A nanobody against the FAD assembly factor SdhE

Here is our target, SdhE from a Rhodobiaceae bacterium: MNKILIRKLIYRSWHRGTKELDMILGNFAESNLHNLNETELNEYLVILDEEDPDLYQWLVNNQNPNKNIDMNIINKIRNFINDNKISYD

And here is our starting binder, a nanobody of 119 residues: QVQLVESGGGLVQPGGSLRLSCAASGSGLLLLGIGWYRQAPGEQRESVASMRASGRIEYADSVKGRFTISRDNAKNTVALQMNSLKPEDTAVYYCHAVFLEGLSLADYWGQGTQVTVSS

Modelled complex:
């Protein structure tokens, strides 16, 4: 696995320019990219090239992409978001 | 909606230990980061220890090796174990958390707990 690519992708995830997405994607990347295979890393790279408004709708508001996007990566990010919500007892 | 409640502060002799706790409660908001800040009289508030949603932990240089932040996965609680305390550690310690609330980041602060290190 290319550790240099993973480090660069983590950096890009933190530095998109929208504070909210930086926090979501940066945290996801730090905890998850090391577990992705090469195909999934390339799909993540494609996700990082998408526009912030689209990503927000897909990841936070659970809207389905209107283009050919790999839902495997989208679902992994959605699961990370759900796993980090406060438990309500 | 979100509440942060600190506990565990007090008076301790130099070289002693204290364990601070912060319990987070509220709706099912995405927690992006949680940690501890401190403020001594006449000083600016400074970050002491933090934990991101990713699990990454950061410490201020002045506390590395003496303080340990931890999180109870079964409870929405973060703790700060403070060992080898020095008079310079005297401050009000605040729990701080960052959530995604709607479309924006929201910062929440506890009311603070006093830590005093003195003979």

The site is mostly helical. One stretch of the target presents W14, K19, E20, M23, I24, N27 and E30, another offers Y56 and V60, and a third runs through I81 and N84 into a loop carrying I86, S87 and Y88. The nanobody meets it with all three binding loops, CDR1, CDR2 and CDR3, and with framework residue N76. I number each chain sequentially, without an antibody numbering scheme.

Every structure and binding outcome here is a computer prediction, with no laboratory measurement behind it. Each round makes one substitution in the current lead, our best design so far.

We begin with L29G in CDR1, where the leucine makes a backbone-to-backbone hydrogen bond with the target's I86. Predicted binding strength for the variant is far lower than for the starting design. No reliable bound arrangement emerges. Glycine can make the same bond, but it is much more flexible, so perhaps the loop no longer holds its shape.

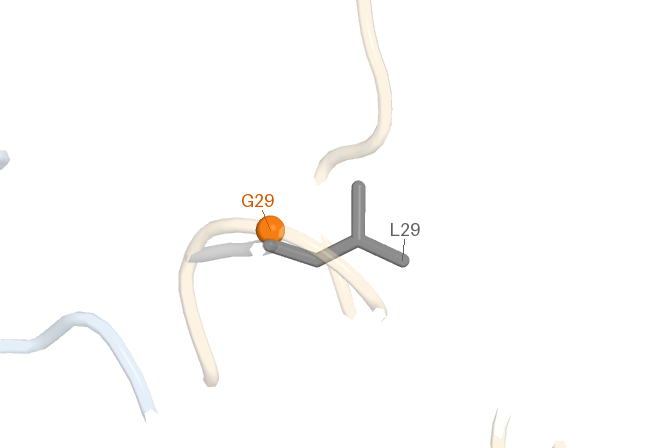
L29G has no target residue near enough to draw; in these close-ups the old side chain is gray, the new one orange and target residues blue. These views use one predicted model apiece and draw its polar contacts as dashes; some don't hold up in repeat predictions, and the text doesn't count them.

Next door is L30E. This leucine rests against the target's I81 and N84. Set the variant against the current lead, and the predicted advantage goes to the lead by a wide margin. The variant has no dependable placement on the target. Pressing a negative charge against an isoleucine would cost glutamate its surrounding water, which is a plausible explanation.

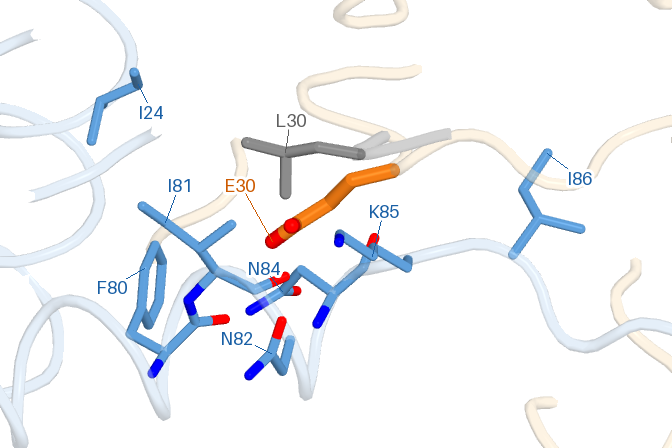
L30E, laid onto the earlier design's pose, with the target's I24, F80, I81, N84 and I86.

Round three takes us to CDR2 with S54N. The serine touches the target's N27 and E30, hydrogen bonding to N27 through its backbone and also to E30. When it comes to this substitution, predicted binding gets much worse. We have no trustworthy complex to inspect. Asparagine is polar too, but it is larger and may be unable to reproduce the serine's close fit.

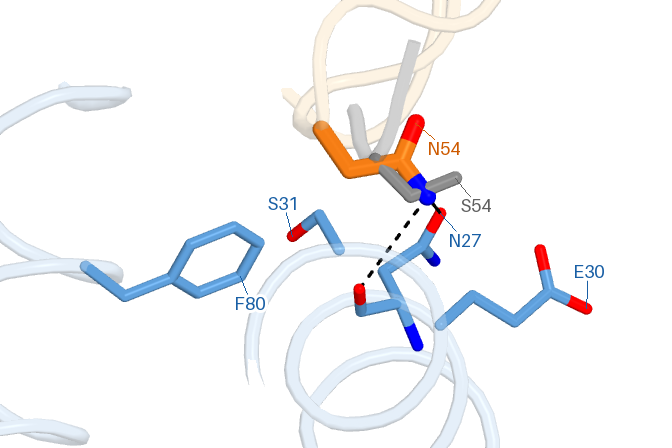
S54N beside the target's N27, E30, S31 and F80.

Now to CDR3 and L100I. The leucine lies against the target's E20 and V60. The variant's modelled grip is far looser than before, and its position on the target is uncertain. These side chains are isomers, so I would suspect shape: isoleucine branches right beside the backbone, leucine one carbon further out.

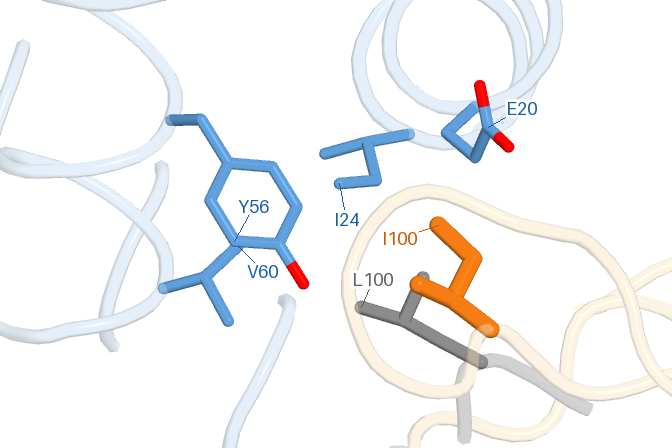
L100I with the target's E20, I24, Y56 and V60.

Back in CDR1 we have L32K, at a leucine that contacts the target's M23. What this does to predicted binding is weaken it severely. No convincing complex forms in the model. Methionine offers a greasy surface, and lysine probably gives up a good nonpolar fit while bringing a charge that is hard to accommodate.

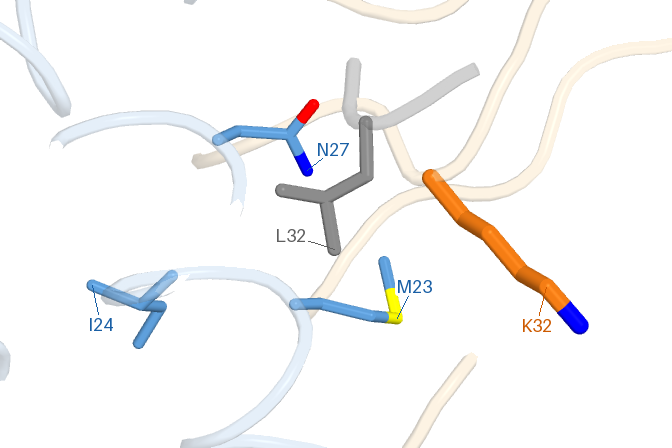
L32K near the target's M23, I24 and N27.

Round six is V98I in CDR3, where the valine only grazes the target's M23. Predicted binding strength comes out higher than for the current lead, so V98I is carried forward. The isoleucine also just brushes M23. Its extra carbon may fill a little space or steady the loop, but the contacts do not explain the gain.

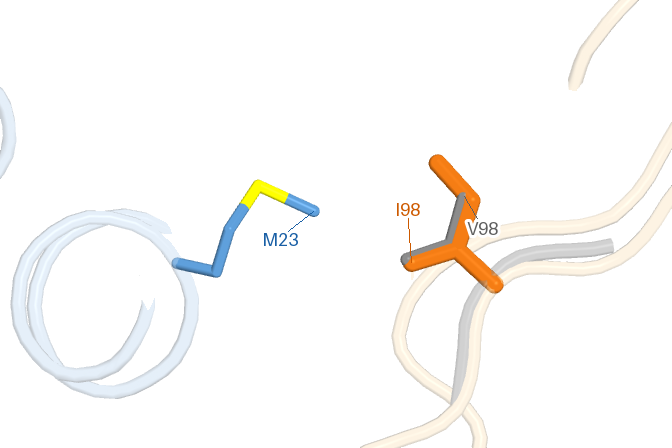
V98I and the target's M23.

Further along CDR3 comes L103R. The leucine sits against the target's Y56. In the predicted comparison, the current lead has a large advantage. Arginine still contacts Y56, and the binder's G102 picks up a backbone hydrogen bond to that tyrosine, but the binder's L105 loses its backbone bond to the target's E20. My inference is that the long, charged side chain suits this aromatic surface less well and unsettles the loop.

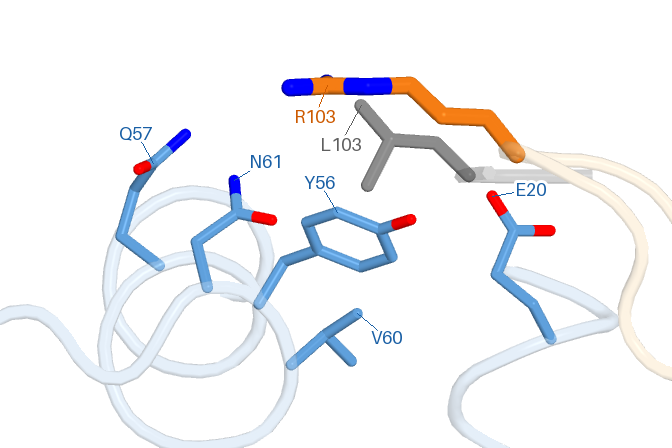
L103R among the target's E20, Y56, Q57, V60 and N61.

Round eight is G28A in CDR1. The glycine's backbone hydrogen bonds to the backbone of the target's I86. With this substitution, computed binding gets much worse, and the nanobody cannot be placed with confidence. We have added only a methyl group. There may be no room for it, or the loop may need backbone angles that only glycine adopts easily.

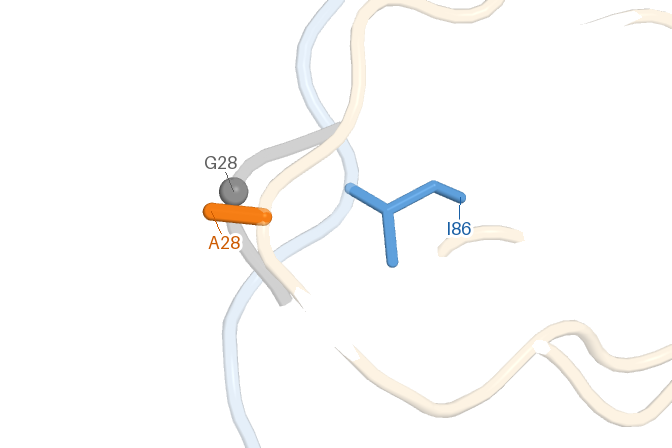
G28A next to the target's I86.

We return to the neighboring position with L29I, replacing the leucine whose backbone pairs with the target's I86. The predicted grip is much looser than the current lead's, with no clear binding arrangement. Flexibility alone cannot account for both this and the glycine result. Leucine may support a particular loop shape that neither replacement preserves, though its target contacts cannot tell us that.

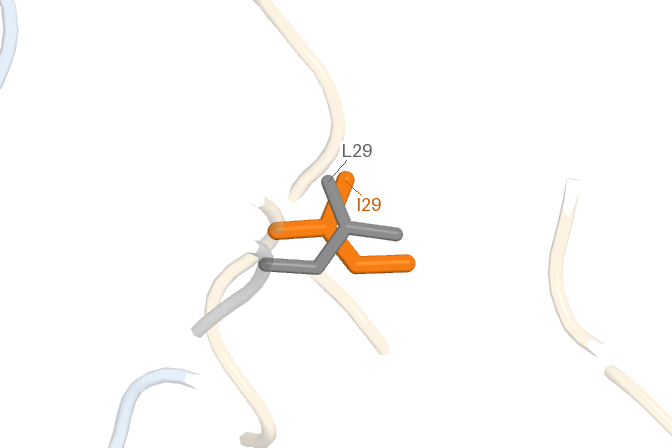
L29I, with no target residue close enough to be shown.

Round ten is E58D in CDR2, at a glutamate with no consistent target contact. What this does to predicted binding is leave it about as it is, and we keep the current lead. Aspartate makes no lasting contact either. The bond from the binder's G102 to the target's Y56 appears again, without evident benefit. Shortening a side chain away from the interface while keeping its charge seems to matter little.

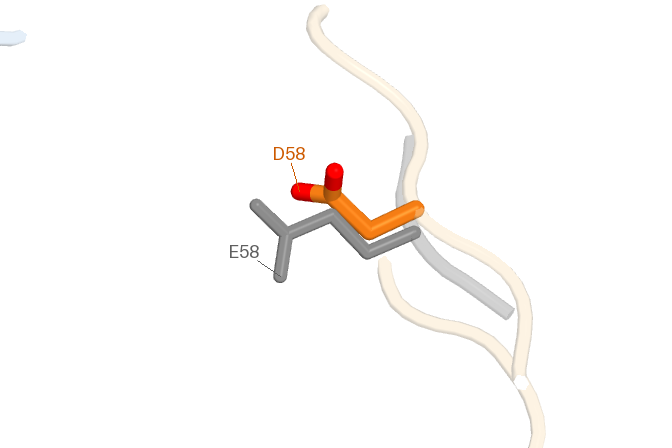
E58D, where no target residue lies within drawing range.

Also in CDR2 is R52K. The arginine leans on the target's W14 and forms a salt bridge with its E30. Binding strength for the variant seems far lower in the model than for the current lead. Lysine keeps the W14 contact but loses the salt bridge, and the binder's R56 pairs with E30 instead. Positive charge alone is apparently insufficient; arginine's reach and flat tip probably let it serve both partners at once.

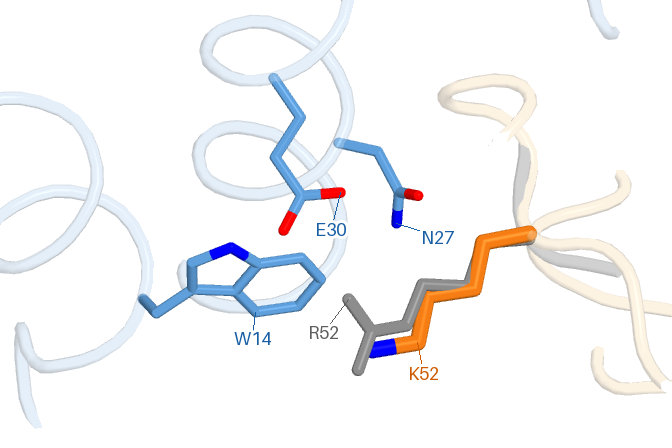
R52K with the target's W14, N27 and E30.

Round twelve is G33M in CDR1, where the glycine has no regular contact with the target. Against the current lead, the predicted advantage goes to the variant, and G33M joins V98I in the design we carry forward. The new methionine settles against the target's M23. A flexible, nonpolar side chain likely fills space that glycine left empty.

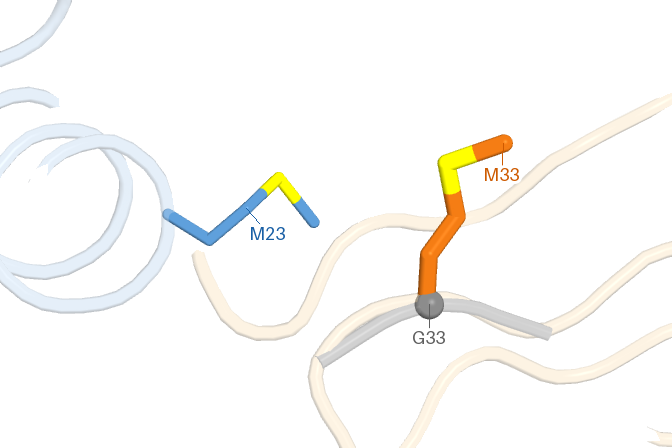
G33M and the target's M23.

Next comes I98F in CDR3. In the current lead, the isoleucine now makes a firmer contact with the target's M23. With phenylalanine, predicted binding gets much worse. The ring has no stable contact with the target. Taking valine, isoleucine and phenylalanine together, this position seems to accept a little extra bulk but not a large, rigid ring.

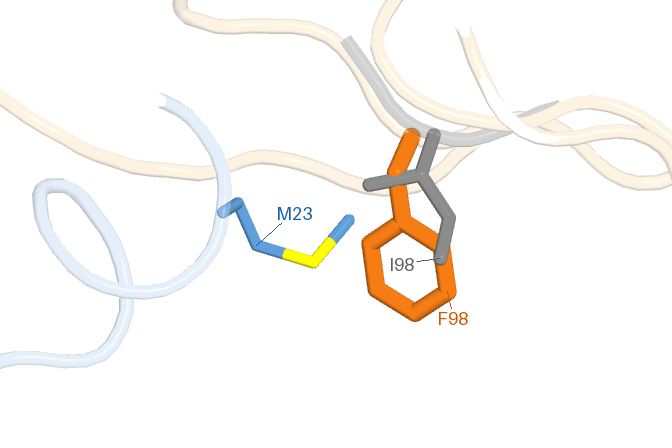
I98F and the target's M23.

Round fourteen is S54T, at the CDR2 serine that hydrogen bonds to the target's N27 and E30. The computed grip is far looser than before, and the model offers no credible complex. Threonine keeps the hydroxyl and adds just a methyl group. Along with the asparagine result, this suggests a spot too tight for anything larger than serine.

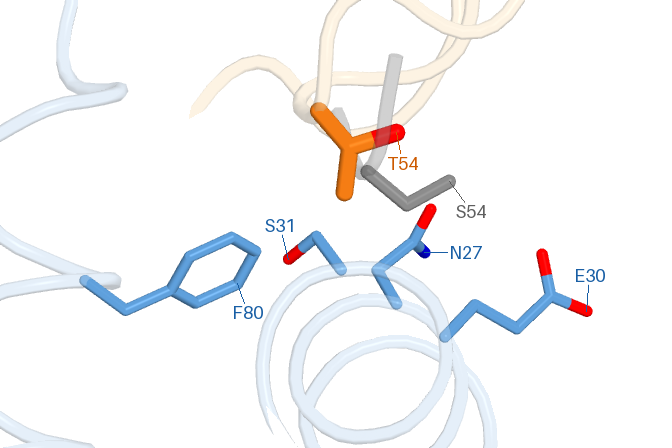
S54T beside the target's N27, E30, S31 and F80.

Now consider L100V, at the CDR3 leucine touching the target's E20 and V60. This weakens predicted binding greatly. Valine contacts the target's I24 instead, and the binder's L105 loses its backbone bond to E20. Elsewhere, the binder's G26 gains a backbone bond with Y88, its L30 reaches I24 and its R56 forms a salt bridge with E30, yet these do not compensate. Valine and isoleucine both branch beside the backbone, so leucine's shape is probably what fits here.

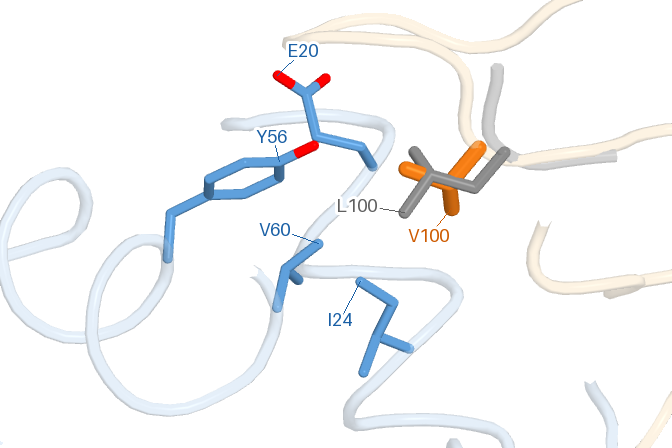
L100V with the target's E20, I24, Y56 and V60.

Round sixteen is L32G in CDR1. In the current lead this leucine covers both M23 and I24 of the target. Predicted binding strength falls far below the lead's, and no well-defined complex results. Glycine and lysine are very different, but both remove leucine's branched, nonpolar surface, which is the likely common cause.

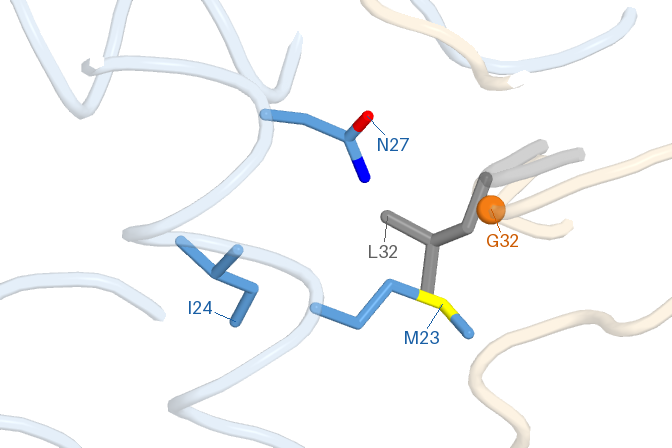
L32G near the target's M23, I24 and N27.

In CDR2 we come to A53H. The alanine nestles against the target's N27 and N84, with a backbone hydrogen bond to N27. The predicted advantage lies heavily with the current lead. Where the variant would sit is unclear, but a histidine ring is probably too bulky for the space between those asparagines.

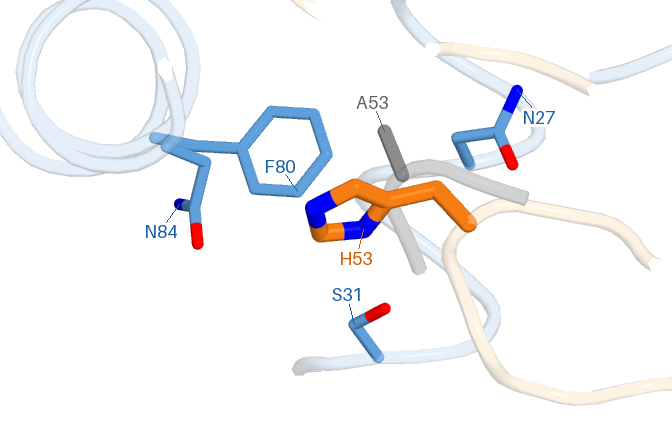
A53H among the target's N27, S31, F80 and N84.

That leaves the design carrying G33M and V98I as the best overall. It is predicted to bind far better than the starting nanobody, with moderate confidence in the modelled interface.

Here is its sequence: QVQLVESGGGLVQPGGSLRLSCAASGSGLLLLMIGWYRQAPGEQRESVASMRASGRIEYADSVKGRFTISRDNAKNTVALQMNSLKPEDTAVYYCHAIFLEGLSLADYWGQGTQVTVSS

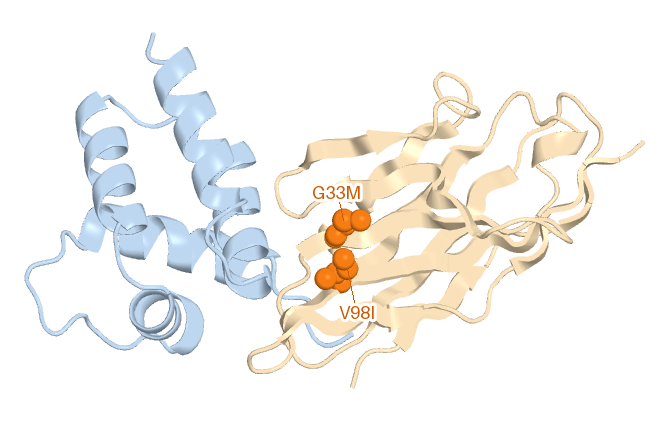
The whole final complex, with the target pale blue, the binder pale orange and the side chains that differ from the start as orange spheres.

So what does this target want? The predictions favor nonpolar side chains gathered around its M23: the binder's L32, M33 and I98, alongside L105. Both improvements lie here, one filling an apparent gap and the other adding a single carbon. They also favor the binder's CDR1 backbone running along the target's N84 and I86, with glycine at 28 and leucine at 29 and 30. In CDR2, they favor small residues, A53 and S54, against the target's N27, and arginine at 52 to span its W14 and E30. In CDR3, they favor leucine at 100 and 103, facing the target's V60 and Y56.

The things to avoid, by these predictions, are charges at binder positions 30, 32 and 103, glycine at 29 or 32, extra bulk at 28, 53 or 54, and a large ring at 98. Be wary even of conservative substitutions at the interface: leucine to isoleucine, serine to threonine and arginine to lysine all carry large predicted costs.